User: The target is a VRR-NUC domain-containing protein.

Target sequence: MRESTLERQLVNAVARIGGRAEKWTCPGNSGVPDRIVILPGGRVAFVEMKAPGKPLRPLQQKWARTLQELGHKVYKIDSVEGINRFIAKVILDEI

Starting binder sequence: GEKEMRKKFVKQIRKIIRRMGKKFLDNVKKNFDKMSADEMEEDLDYYMIIFKYFLEEIEKQSGEPDKKLEKEVEELKKKVEKLIEKKRAQ

In silico complex, binder last:
């Protein structure tokens, strides 16, 4: 499955639970997660979309650690099952 | 304590499954004319996978499967499948 198709599925899955999955950039800083997921209740998660089996690059790992140290959740998603697991976790984390 | 937190968490997961399931079925019925059979099927697959993970989490936390809730989810699936069949017959 192509990454662009998977990105579309993520956008739809997040919309189903009332959120938005948006591309974002940080000028002057490479390696930020591909998407910011904005959820009802003021919640935010960061998502890195990867081809199956592809590891995070070093700058992506650094950003993930930085965001996690600031108290944010960062997810690596490389499949439809990964999307659904992410959605399930997000819903369960709310309770 | 930890035992009370697990019981509360499981109870909330059950409420979420029932609430999401009812809302999903009601939405399909309300929007039947606007939705294609393929859209209904995609939504069904999405909810069934998510509910599978929720049911697995209940089993993990409580130590046993929630057979009653599993039956409720299966009944929901069958109701939506009938609506999909009805749409495809048009």
């Amino acid at each position: 499955m192509r990454e662009s198709t998977l990105e579309r599925q993520l956008v739809n899955a997040v919309a189903r639970i009332g959120g938005r999955a948006e591309k974002w950039t940080c000028p002057g800083n490479s390696g930020v997660p591909d998407r910011i997921v904005i959820l009802p209740g003021g919640r935010v998660a960061f998502v890195e979309m990867k081809a199956p089996g592809k590891p995070l690059r070093p700058l992506q790992q650094k950003w993930a650690r930085t965001l996690q140290e600031l108290g944010h959740k960062v997810y690596k998603i490389d499949s439809v099952e990964g999307i659904n697991r992410f959605i399930a976790k997000v819903i369960l984390d709310e309770i | 304590g930890e035992k009370e937190m697990r019981k509360k968490f499981v109870k909330q997961i059950r409420k979420i499954i029932r609430r999401m399931g009812k809302k999903f079925l009601d939405n399909v019925k309300k929007n039947f004319d606007k939705m294609s059979a393929d859209e209904m099927e995609e939504d069904l697959d999405y909810y069934m996978i998510i509910f599978k993970y929720f049911l697995e989490e209940i089993e993990k936390q409580s130590g046993e499967p929630d057979k009653k809730l599993e039956k409720e989810v299966e009944e929901l699936k069958k109701k939506v499948e009938k609506l999909i069949e009805k749409k495809r017959a048009q």

All structures and outcomes here are computed predictions, not measurements.

What does F9W do in the binder?

Model: F9W comes out behind in the prediction. The binder's F9, on helix 1, rests against the target's L92 and I95, and with tryptophan there is no reliable binding arrangement. The larger ring may not fit that patch.

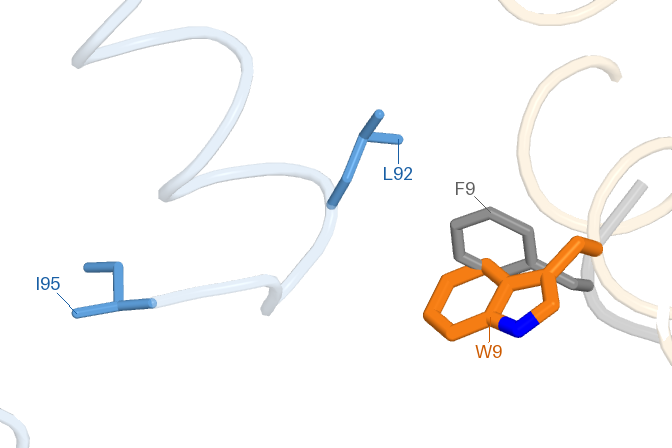
F9W beside target L92 and I95, with the old side chain in gray, the new one in orange and target residues in blue. In every panel, a dashed line is a polar contact in that particular model; a bond that most other predictions lack is treated as absent in the text.

User: What about I50T?

Model: It is predicted to be damaging. On binder helix 2, I50 meets the target's I87, whereas the threonine candidate cannot be placed with confidence. A smaller, polar side chain probably covers that hydrophobic surface poorly.

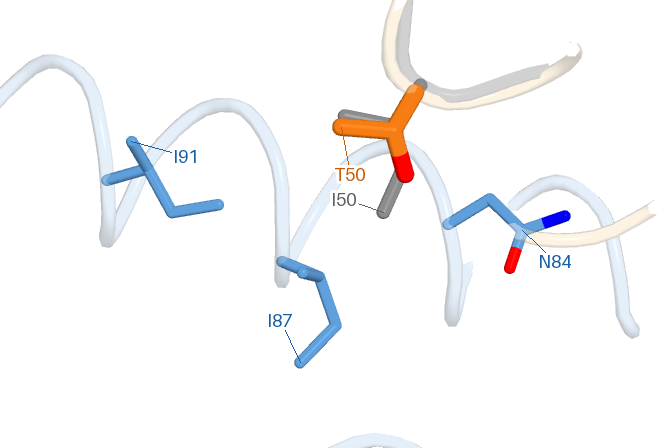
I50T laid onto the earlier design's pose, with target N84, I87 and I91.

User: How does R19K fare?

Model: R19K is predicted to be tolerated, with essentially no change, and is not carried forward. Neither side chain at this helix 1 position keeps a consistent contact with the target, and both are positively charged.

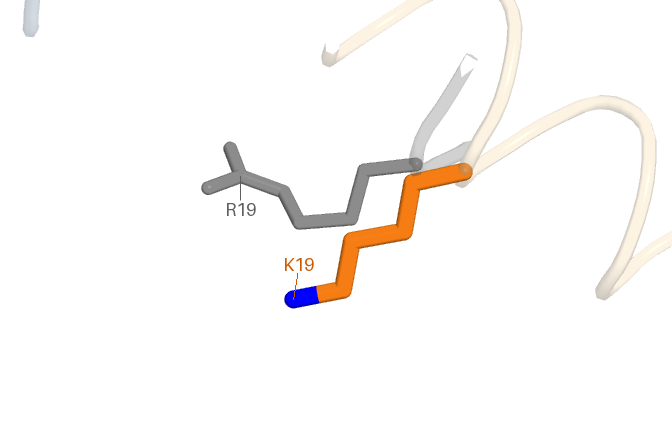
R19K, with no target residue close enough to be drawn.

User: And N27F?

Model: The calculation disfavors it. N27, on binder helix 1, has no lasting contact with the target, yet phenylalanine leaves the binding geometry uncertain. The contacts do not explain this result.

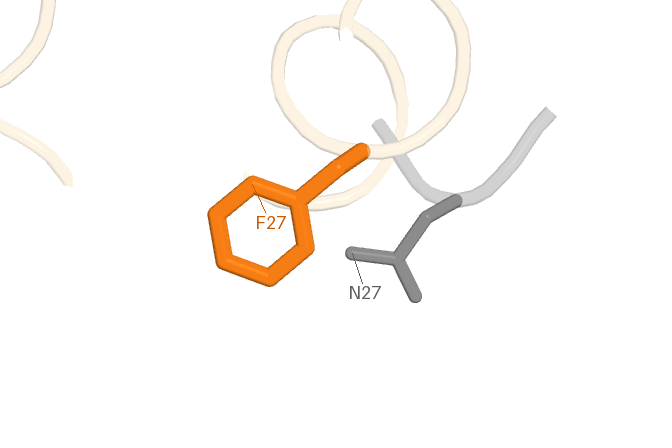
N27F, with no target residue near enough to show.

User: What happens with M20R?

Model: This candidate is expected to be a weaker binder. M20, on binder helix 1, lies against the target's I91, and arginine yields no dependable model of the complex. Its charge is probably a poor match for that nonpolar partner.

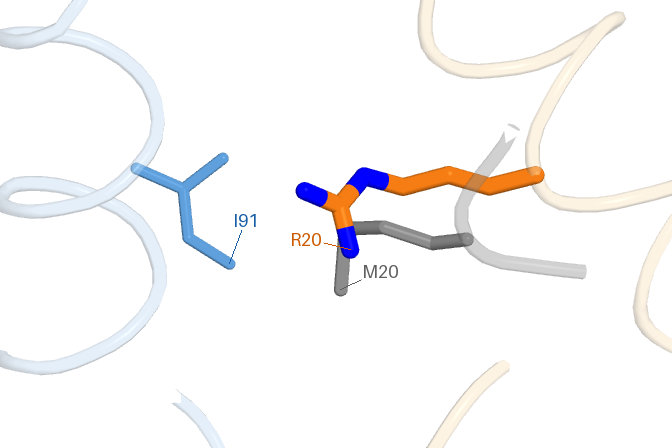
M20R beside target I91.

User: How does F54V compare?

Model: F54V is a predicted loss. From binder helix 2, F54 spans the target's A88, I91 and L92. With valine the placement becomes doubtful, perhaps because the short, branched side chain cannot reach across that surface.

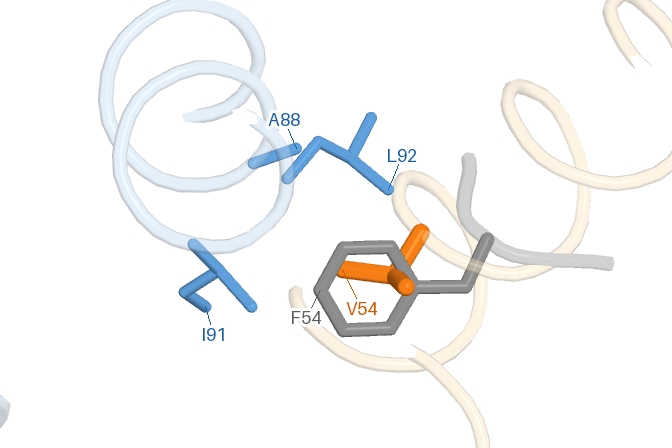
F54V with target A88, I91 and L92.

User: What about M20V/D43Q together?

Model: The pair comes out behind in the prediction, so the starting sequence remains the working design. The binder's M20 touches target I91, while its D43, on helix 2, forms a salt bridge with target R16. The candidate has no clear docking position. Shorter reach or lost charge could be responsible, but neither substitution is isolated.

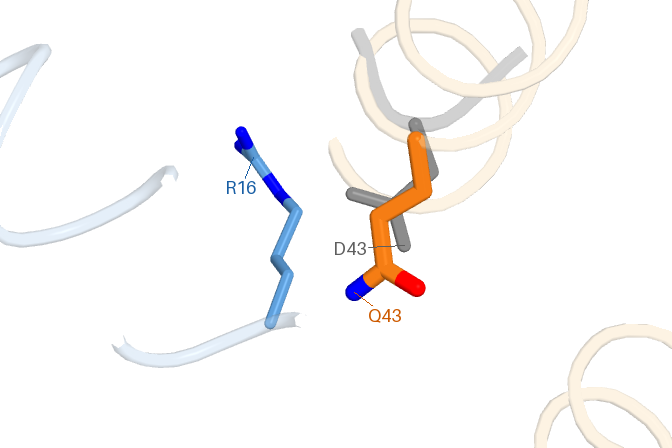
D43Q beside target R16.

User: What does F9Y/I49N do?

Model: It brings a large predicted gain and becomes the working design. Where the binder's F9 touches target L92 and I95, Y9 keeps only I95. Binder N49 sits against target N84, as isoleucine does, and the neighboring binder I50 now reaches N84 too.

Tyrosine retains an aromatic ring while adding a hydroxyl, and asparagine may suit the polar N84 better than isoleucine. Neither can take the credit alone, and these modest contact changes do not fully explain the size of the gain.

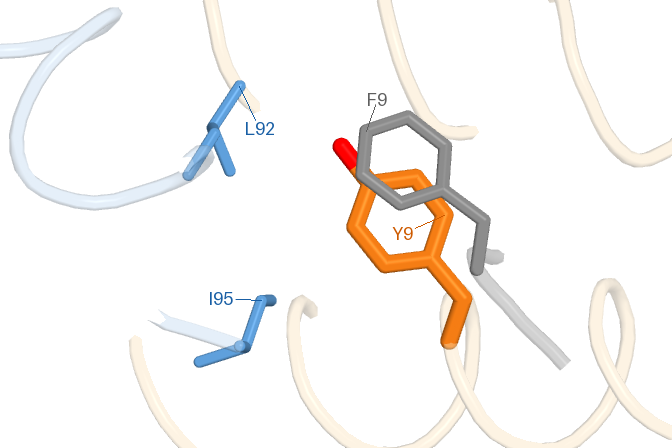
F9Y with target L92 and I95.

User: From there, what about Y9M?

Model: Y9M is disfavored by the calculation, so tyrosine stays. The binder's Y9 leans on target I95, while methionine finds no steady partner. Taken with the tryptophan result, this suggests that a single aromatic ring fits here better than a flexible chain or a bulkier ring system.

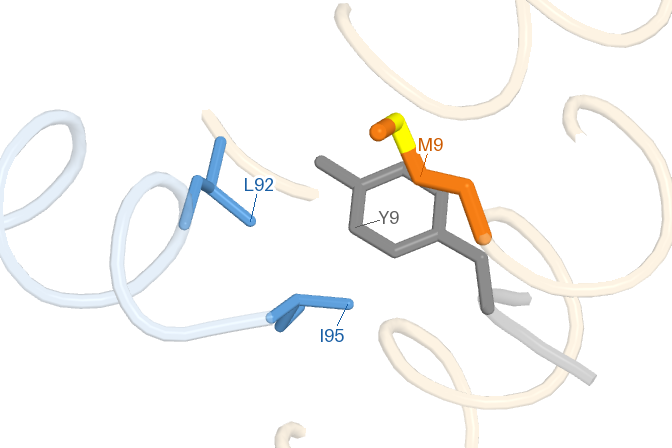
Y9M with target L92 and I95.

User: How does E57L turn out?

Model: A weaker binder is expected. Leucine at this helix 2 position keeps glutamate's contact with target L92, but the binder's Y53 loses its contact with target N84. That may reflect a shift in how the helix sits. A hydrophobic partner does not automatically call for a hydrophobic substitution.

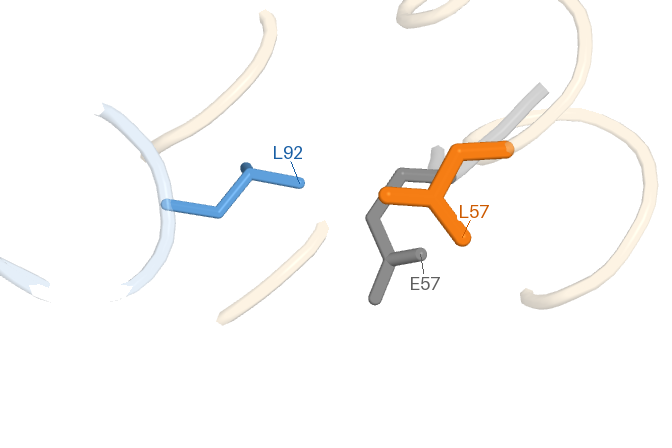
E57L beside target L92.

User: And Y53L?

Model: Y53L is predicted to be advantageous and joins F9Y/I49N in the working design. On binder helix 2, Y53 hydrogen-bonds to the target's E81 and lies across its N84, R85 and A88. Leucine keeps that packing without the hydrogen bond, while binder N49 loses contact with target N84. The smaller side chain may settle more easily against the target helix, though the contacts alone do not account for the gain.

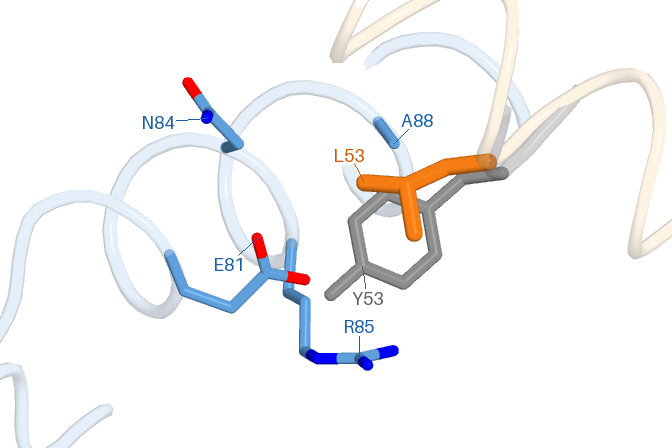
Y53L with target E81, N84, R85 and A88.

User: What does I50T do in this background?

Model: It comes out far behind in the prediction. The binder's I50 presses against target N84 and I87, whereas threonine holds neither, and binder Y46 also loses target A13. Threonine is thus disfavored in both backgrounds, suggesting that isoleucine's nonpolar bulk helps seat this stretch of helix 2.

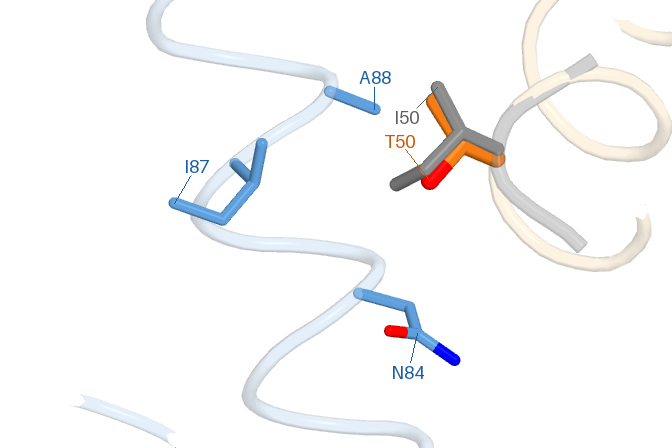
I50T with target N84, I87 and A88.

User: What about M20V/I50Y?

Model: That is a large predicted loss. In the working design, M20 meets target I91 and I50 meets target N84 and I87, but this candidate cannot be positioned reliably. Valine may be too short, or tyrosine too bulky, and their effects cannot be separated.

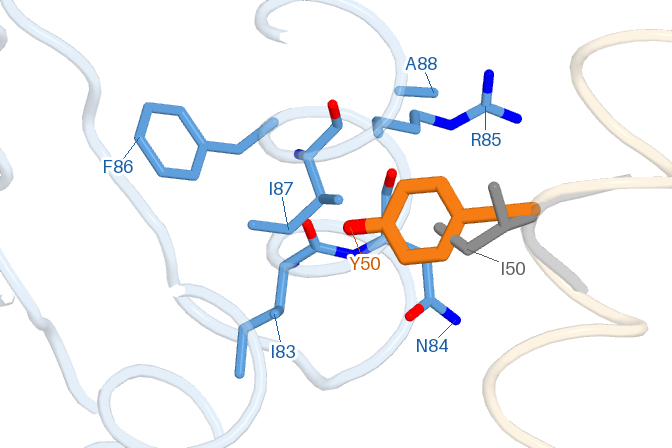
I50Y laid onto the earlier design's pose, with target I83, N84, R85, F86, I87 and A88.

User: How does F54W/E57D fare?

Model: The calculation strongly disfavors it. The binder's F54 covers target A88, I91 and L92, and its E57 also touches L92. With both replaced, no trustworthy arrangement emerges. Tryptophan could crowd the interface and aspartate could fall short of L92, but either or both may be responsible.

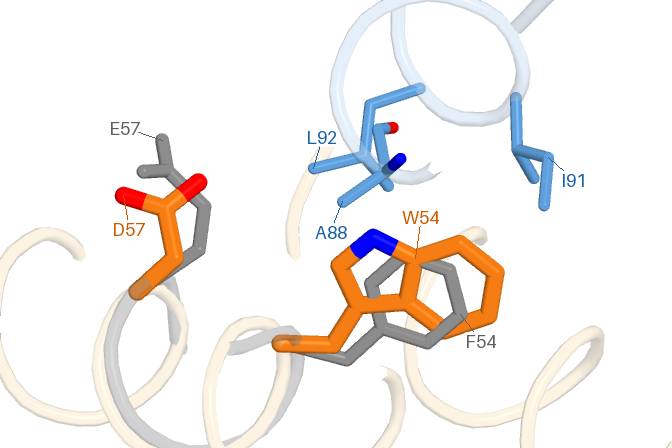
F54W/E57D laid onto the earlier design's pose, with target A88, I91 and L92.

User: And I13L/F54L?

Model: This pair is predicted to be tolerated, about level with the working design, which stays unchanged. On binder helix 1, L13 keeps isoleucine's contact with target L92 and adds I95. Binder L54 covers target A88, I91 and L92, just as phenylalanine does. At least alongside I13L, position 54 seems to need nonpolar reach more than an aromatic ring.

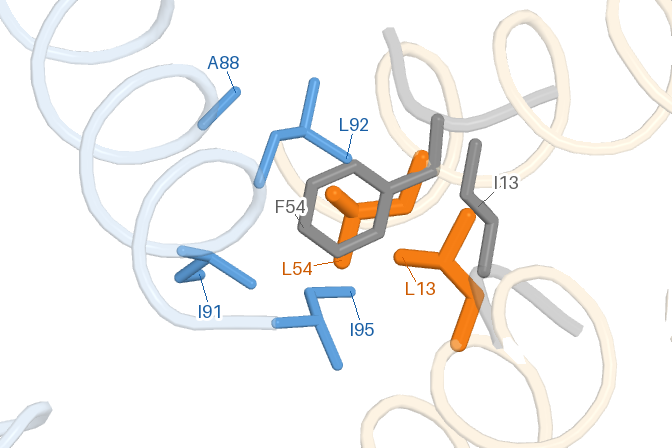
I13L/F54L with target A88, I91, L92 and I95.

User: What happens with Y46F?

Model: Y46F comes out ahead in the prediction and is carried forward. In the working design, Y46 on helix 2 contacts the target's A13 and R16. Phenylalanine keeps both and reaches target I87, a contact that tyrosine makes in the starting design. Removing the hydroxyl may let the ring sit more comfortably in this largely nonpolar spot.

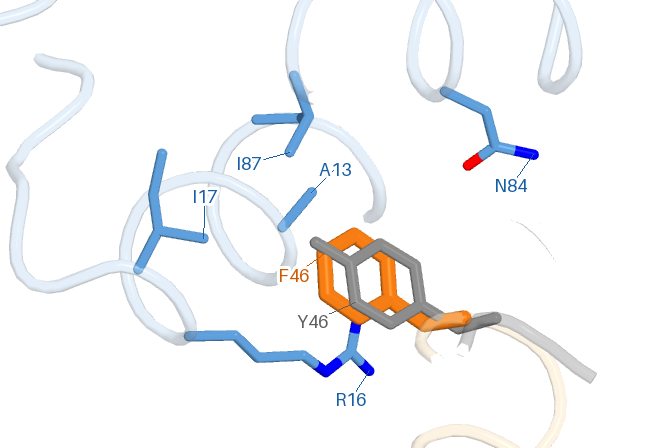
Y46F with target A13, R16, I17, N84 and I87.

User: Which candidate is best overall?

Model: The one carrying F9Y/Y46F/I49N/Y53L. It is expected to be a much stronger binder than the starting design, and its interface is modelled with confidence.

Its sequence is: GEKEMRKKYVKQIRKIIRRMGKKFLDNVKKNFDKMSADEMEEDLDFYMNIFKLFLEEIEKQSGEPDKKLEKEVEELKKKVEKLIEKKRAQ

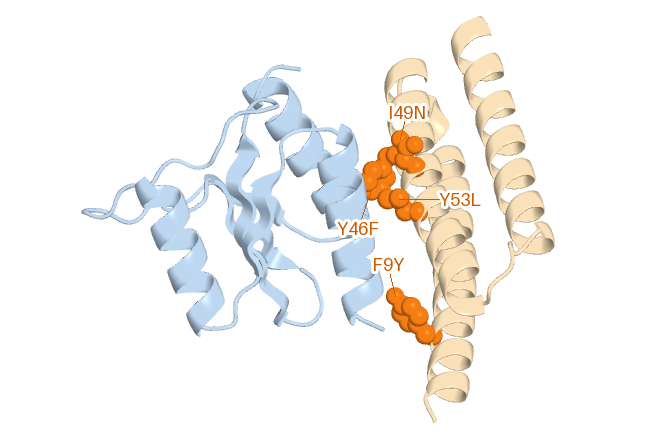
The whole final complex, with the target in pale blue, the binder in pale orange and the side chains that differ from the start as orange spheres.

User: What does this target want from a binder?

Model: The predictions favor well-sized hydrophobic side chains along binder helix 2. These are phenylalanine at 46 against target A13, R16 and I87, isoleucine at 50 against target N84 and I87, and leucine at 53 against target N84, R85 and A88. Binder position 54 covers target A88, I91 and L92 with phenylalanine, or with leucine when paired with I13L.

On binder helix 1, Y9, Q12, I13, I16 and M20 together cover the target's I91, L92 and I95. A single aromatic ring appears to suit position 9, with tyrosine favored in combination with N49, which faces target N84. In the best model, the binder's E42 and D43 form salt bridges with target R8 and R16 respectively, its Y47 rests on R16, and its E57 touches L92.

The predictions argue against threonine at binder position 50, arginine at 20, valine at 54, tryptophan or methionine at 9, leucine at 57 and phenylalanine at 27. M20V, D43Q, I50Y, F54W and E57D appear only in disfavored pairs, so their individual costs are uncertain. Overall, the calculation favors a close nonpolar fit at the center of the interface, with polar and charged side chains around it.